The target is the bacterial small ribosomal subunit protein bS16.

Target sequence: MLTIRLSRIGKKKKPYYRVVVIERTRPRDGRVKEAVGTYDPLKKPAEIKLDAERIKHWIGLGAQPSDTVRSFLRQQKIA

Starting nanobody, numbered sequentially along the chain: QVQLQESGGGLVQAGGSLRLSCAASGNVDGIFKQGWYRQAPGKERELVASIFMGGVEIYADSVKGRFTISRDNAKNTVYLQMNSLKPEDTAVYYCAAEVDPDDDDDDDYGELEMYWGQGTQVTVSS

All structures here are computed models, and the binding outcomes drawn from them are predictions rather than measurements.

How does mutating the binder's phenylalanine 32 to valine, tyrosine 109 to glutamate and glutamate 111 to leucine affect binding strength?

Result: Predicted strength falls sharply. In CDR1, Phe32 originally rests against the target's Leu6, Tyr17, Tyr39 and Thr68, while the two CDR3 residues make little or no contact. The candidate cannot be placed reliably. Losing the ring is a plausible cause, though these mutations are not separated. The starting design remains the parent sequence.

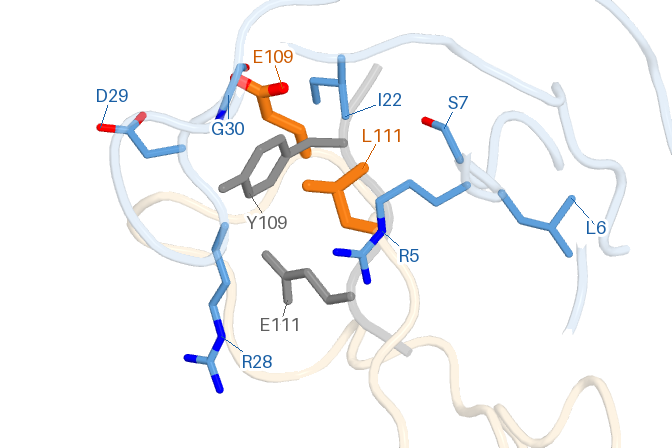
Tyrosine 109 to glutamate and glutamate 111 to leucine near target Arg5, Ser7 and Ile22, with old side chains gray, new ones orange and target residues blue. These views use one predicted model apiece and draw its polar contacts as dashes; the text counts only contacts that most of the models share.

What is the binding consequence of phenylalanine 32 to tryptophan?

Result: Greatly reduced binding is predicted. The model finds no convincing arrangement for the complex. Tryptophan is still aromatic, so its extra bulk may be too much for the site around the target's Leu6, Tyr17 and Tyr39.

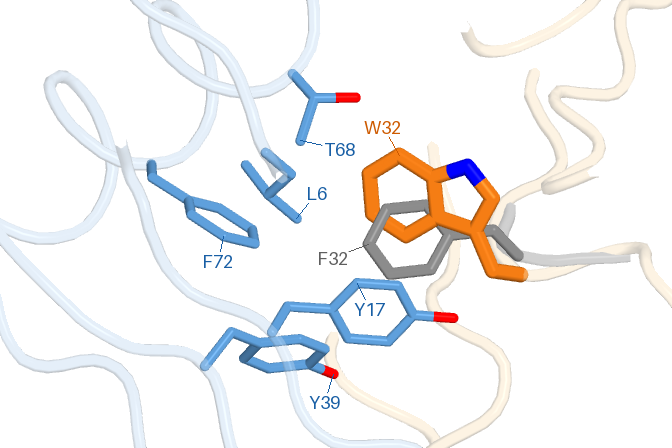
Phenylalanine 32 to tryptophan, overlaid on the earlier pose, with target Leu6, Tyr17 and Tyr39.

Would you expect isoleucine 58 to threonine to loosen the binder's hold?

Result: No, the predicted hold is about the same. Either side chain at this CDR2 position lies against the target's Ser71 and Gln75, polar neighbors that seem to tolerate both. The parent sequence keeps isoleucine.

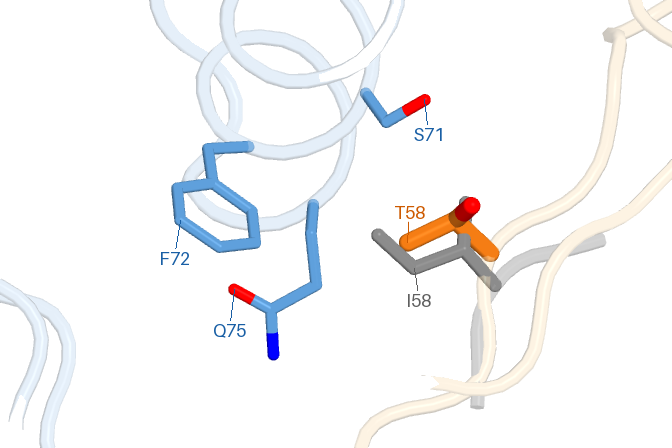
Isoleucine 58 to threonine beside target Ser71, Phe72 and Gln75.

Would a candidate with tyrosine 109 to leucine bind better or worse than the parent sequence?

Result: Better, by prediction. Tyr109 only grazes the target's Arg5 and Ser7, whereas Leu109 hydrogen-bonds to Arg5 through its backbone. The binder's Asp100 also gains packing against target Arg8, and its Glu111 forms a salt bridge with target Arg24. The benefit may therefore come from how CDR3 settles. This candidate becomes the parent sequence.

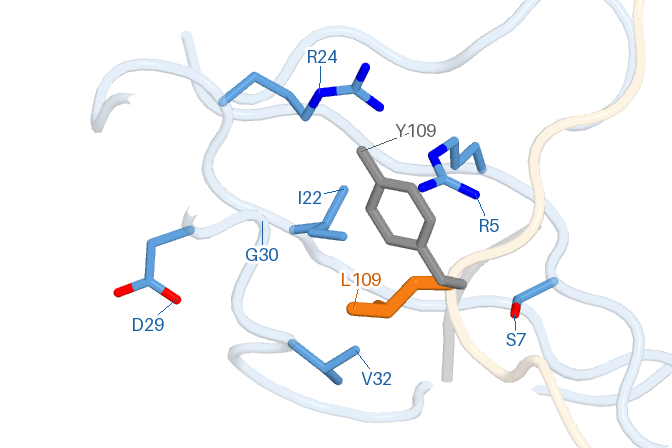
Tyrosine 109 to leucine near target Arg5, Ser7 and Arg24.

What happens to binding with glycine 30 to arginine, phenylalanine 52 to leucine and leucine 109 to glutamate?

Result: It is predicted to go up. Glu109 trades the backbone bond for a salt bridge with target Arg18, a hydrogen bond to Ser7 and packing against Ser7 and Ile9. Position 52 keeps target Phe72 and exchanges Thr68 for Tyr39. Arg30, replacing a glycine without steady contacts, sits near the like charge of target Lys12. The new salt bridge may help, but no mutation is isolated. All three carry forward.

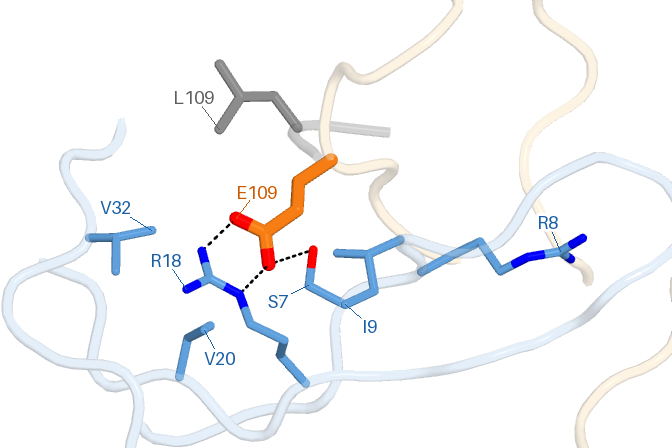
Leucine 109 to glutamate, with the old binder overlaid on the new pose, near target Ser7, Ile9 and Arg18.

How would binding shift with leucine 52 to phenylalanine, aspartate 103 to serine and leucine 112 to methionine?

Result: It is expected to weaken. Phe52 returns from target Tyr39 to Thr68, Met112 makes firmer contact with target Tyr17, and position 103 still has no steady partner. Despite some gains elsewhere, the binder's Asp100 and Glu109 lose packing along target residues 7 to 9, which may explain the decline. The parent sequence stands.

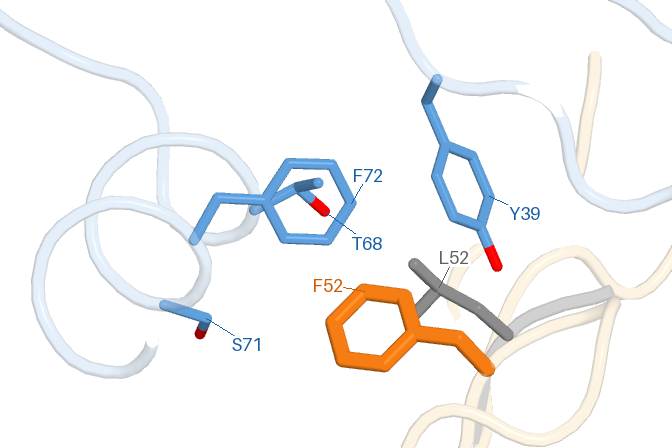
Leucine 52 to phenylalanine among target Tyr39, Thr68 and Phe72.

What impact do glycine 55 to arginine, glutamate 98 to methionine and proline 101 to asparagine have on binding strength?

Result: Computed strength decreases greatly. The original residues merely brush the target's Tyr39, Thr68 and Arg8, respectively, yet the candidate has no dependable bound structure. The contacts do not explain this loss, and the mutations are dropped.

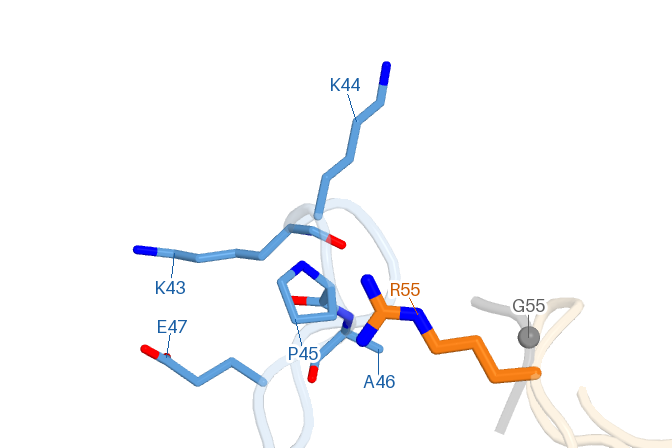
Glycine 55 to arginine, overlaid on the earlier pose, near target Lys43, Lys44 and Glu47.

What follows for binding from arginine 30 to histidine, leucine 52 to tyrosine and valine 56 to phenylalanine?

Result: Much poorer binding is predicted. Histidine should ease any repulsion from target Lys12, but the modelled complex is uncertain. The binder's Leu52 and Val56 both lean on target Tyr39, so two larger rings may crowd that spot. None of the mutations is kept.

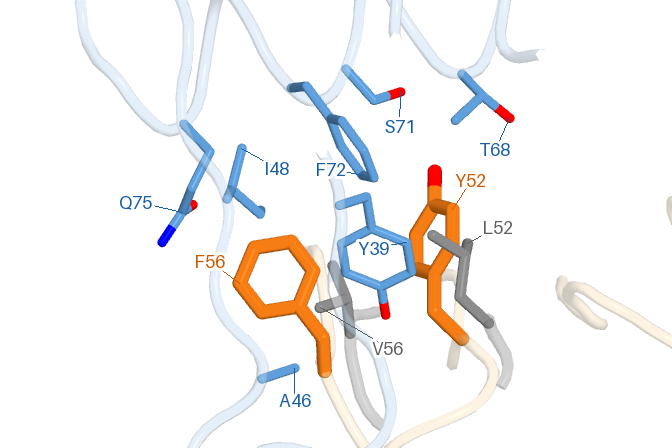
Valine 56 to phenylalanine and leucine 52 to tyrosine near target Tyr39, Ile48 and Phe72.

Would isoleucine 58 to tyrosine, aspartate 100 to alanine and glutamate 109 to aspartate loosen the hold?

Result: Yes, the predicted hold loosens greatly. Ala100 gives up aspartate's salt bridge with target Arg8, its hydrogen bond to Tyr17 and its close packing against both. The shorter Asp109 still pairs with target Arg18 but loses Ser7 and Ile9. These losses apparently outweigh a new hydrogen bond from Tyr58 to target Arg74, and the parent sequence stays.

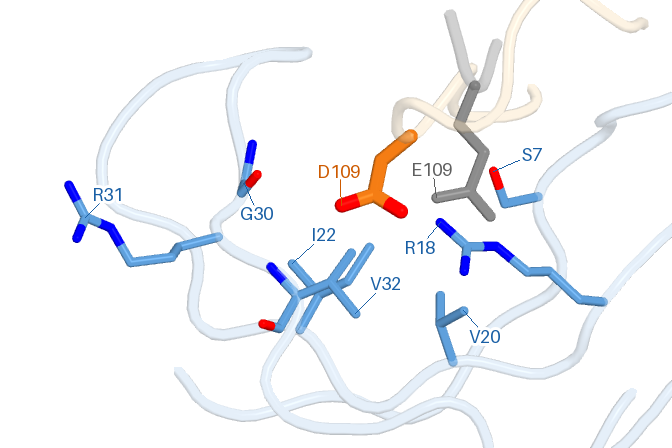
Glutamate 109 to aspartate near target Ser7 and Arg18.

Does isoleucine 58 to phenylalanine make a better or worse binder than the parent sequence?

Result: Neither; predicted binding is about the same. The ring keeps contact with target Ser71 and also reaches Phe72 and Gln75, so a broader contact need not bring a benefit. The mutation is not adopted here.

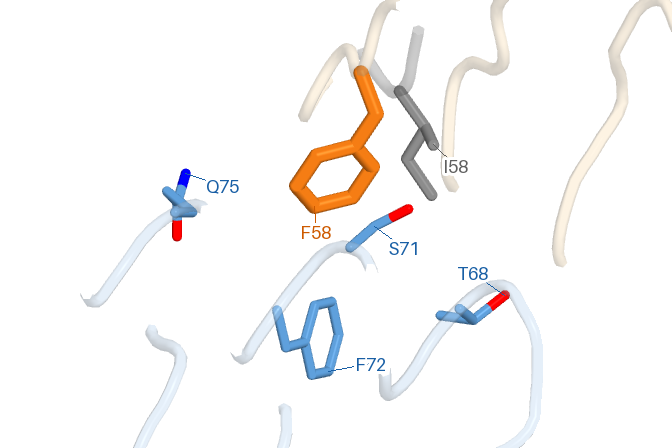
Isoleucine 58 to phenylalanine beside target Ser71, Phe72 and Gln75.

What happens to binding with arginine 30 to serine, glutamate 57 to arginine and aspartate 100 to tryptophan?

Result: It is predicted to drop steeply. In the parent sequence, Arg30 lies near target Lys12 and Glu57 hardly reaches target Gln75, while Asp100 engages target Arg8 and Tyr17. Tryptophan cannot supply that salt bridge, a possible reason why no credible complex emerges. The candidate is set aside.

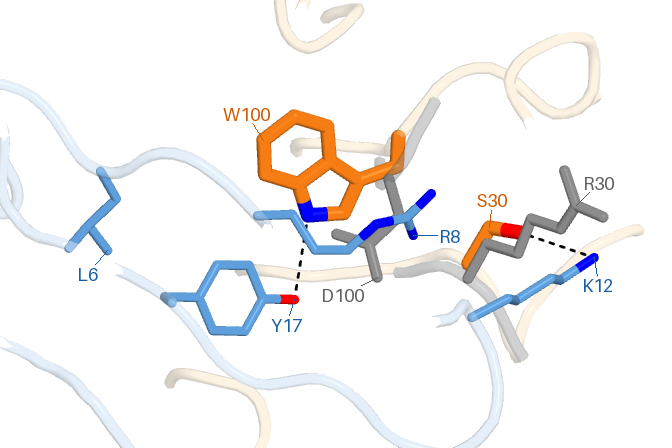
Aspartate 100 to tryptophan and arginine 30 to serine near target Arg8, Lys12 and Tyr17.

How would binding shift with lysine 33 to arginine, aspartate 100 to glutamate and glycine 110 to alanine?

Result: It is expected to weaken greatly. All three original residues make hydrogen bonds: Lys33 to target Thr68, Asp100 to target Tyr17, and the Gly110 backbone to target Ser7 and Arg8. Every charge is preserved, yet the candidate's placement is unreliable, suggesting that size matters at one or more of these positions. The parent sequence is retained.

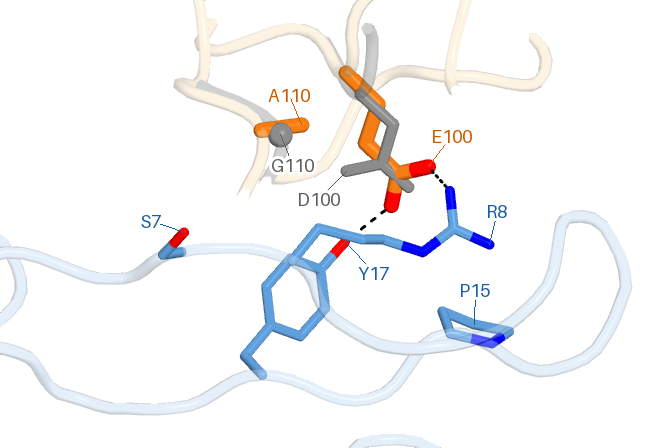
Aspartate 100 to glutamate and glycine 110 to alanine near target Ser7, Arg8 and Tyr17.

How does glycine 110 to valine affect binding strength?

Result: Predicted strength decreases sharply. Val110 keeps the backbone pairing with target Arg8 and adds packing there, but the bond to Ser7 disappears. The binder's Asp100 also stops packing against target Tyr17. Glycine probably permits a loop shape that branched valine hinders, and it stays in the parent sequence.

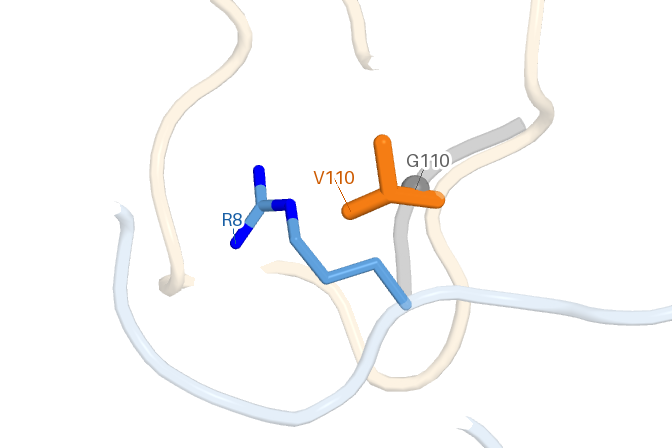
Glycine 110 to valine beside target Arg8.

What is the consequence of methionine 53 to phenylalanine, aspartate 100 to valine and leucine 112 to methionine?

Result: Far weaker binding is computed. In the parent sequence, Met53 nestles against target Pro15 and Pro41 while its backbone bonds to Tyr39, and Leu112 makes only glancing contact. The candidate yields no trustworthy structure and is discarded. Losing the Asp100 salt bridge is again a suspect, although a rigid ring at 53 could also hurt.

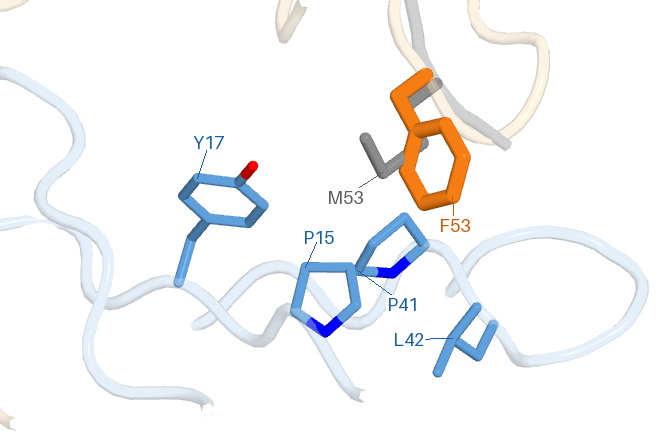
Methionine 53 to phenylalanine near target Pro15 and Pro41.

Would you expect phenylalanine 32 to valine, on its own, to loosen the hold?

Result: Yes, the modelled hold loosens greatly. The binder no longer docks convincingly, presumably because valine cannot span the target's Leu6, Tyr17 and Tyr39. With both a smaller and a larger replacement faring badly, the site appears matched to phenylalanine, which is kept.

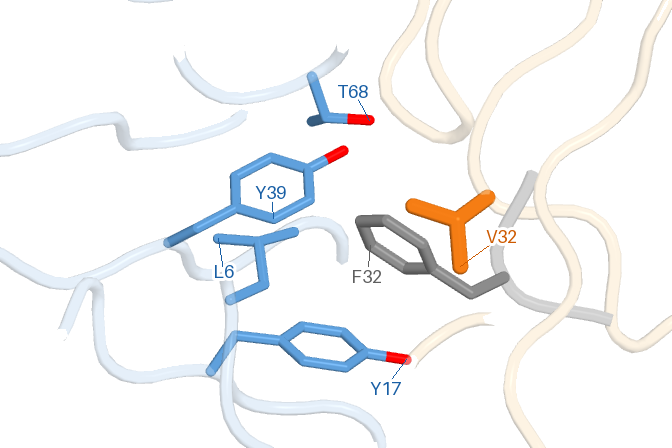
Phenylalanine 32 to valine among target Leu6, Tyr17 and Tyr39.

Would a candidate with isoleucine 58 to phenylalanine, glutamate 109 to tryptophan and glutamate 111 to leucine bind better or worse than the parent sequence?

Result: It is predicted to bind better. Trp109 surrenders glutamate's contacts, including the salt bridge with target Arg18, but lies against Arg8 and Lys12, whose long side chains suit an aromatic face. It also hydrogen-bonds with the target backbone at Arg8 and Gly10. Leu111 swaps a salt bridge with target Arg24 for packing against Arg5 and Ile22, and the binder's Asp107 and Leu112 gain backbone hydrogen bonds. Phe58 again adds target Phe72 and Gln75. Since it made little difference alone, the CDR3 pair probably drives the gain. All three mutations are kept.

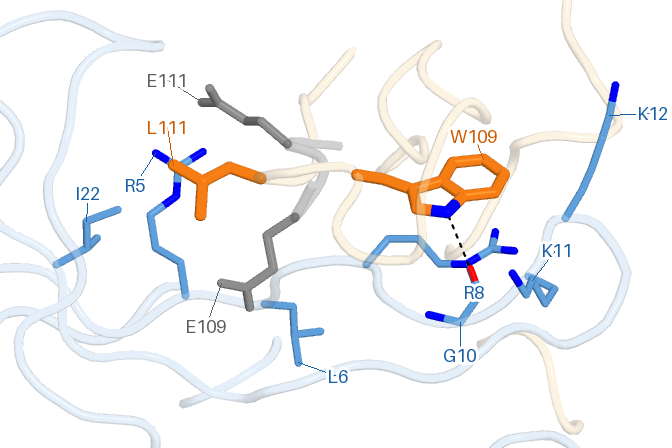
Glutamate 109 to tryptophan and glutamate 111 to leucine near target Arg5, Arg8, Lys12 and Ile22.

This candidate is the best overall, predicted to bind far better than the start: QVQLQESGGGLVQAGGSLRLSCAASGNVDRIFKQGWYRQAPGKERELVASILMGGVEFYADSVKGRFTISRDNAKNTVYLQMNSLKPEDTAVYYCAAEVDPDDDDDDDWGLLEMYWGQGTQVTVSS

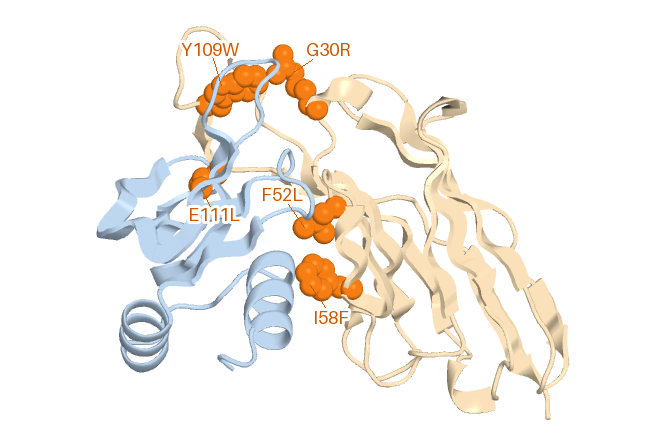
The whole final complex, target pale blue and binder pale orange, with side chains that differ from the start as orange spheres.

For this target, the predictions favor a binder whose CDR3 runs along target residues 5 to 12, secured by backbone hydrogen bonds. That loop does best with glycine at 110, flanked by tryptophan at 109 and leucine at 111. Its acidic residues meet the target's basic ones: Asp100 with Arg8, Asp107 with Lys11 and Asp108 with Arg18.

Elsewhere, the favored binder has phenylalanine at 32 and nonaromatic hydrophobic residues at 52, 53 and 56 around target Tyr39. Its Lys33 and Glu98 hydrogen-bond to target Thr68, and its Tyr37 to target Asp67. Position 58 accepts isoleucine, threonine or phenylalanine.

The predictions argue against resizing Phe32 or adding bulk at Gly110. They also disfavor replacing Asp100 or putting rings at 52, 53 and 56, though those changes appear only alongside other mutations.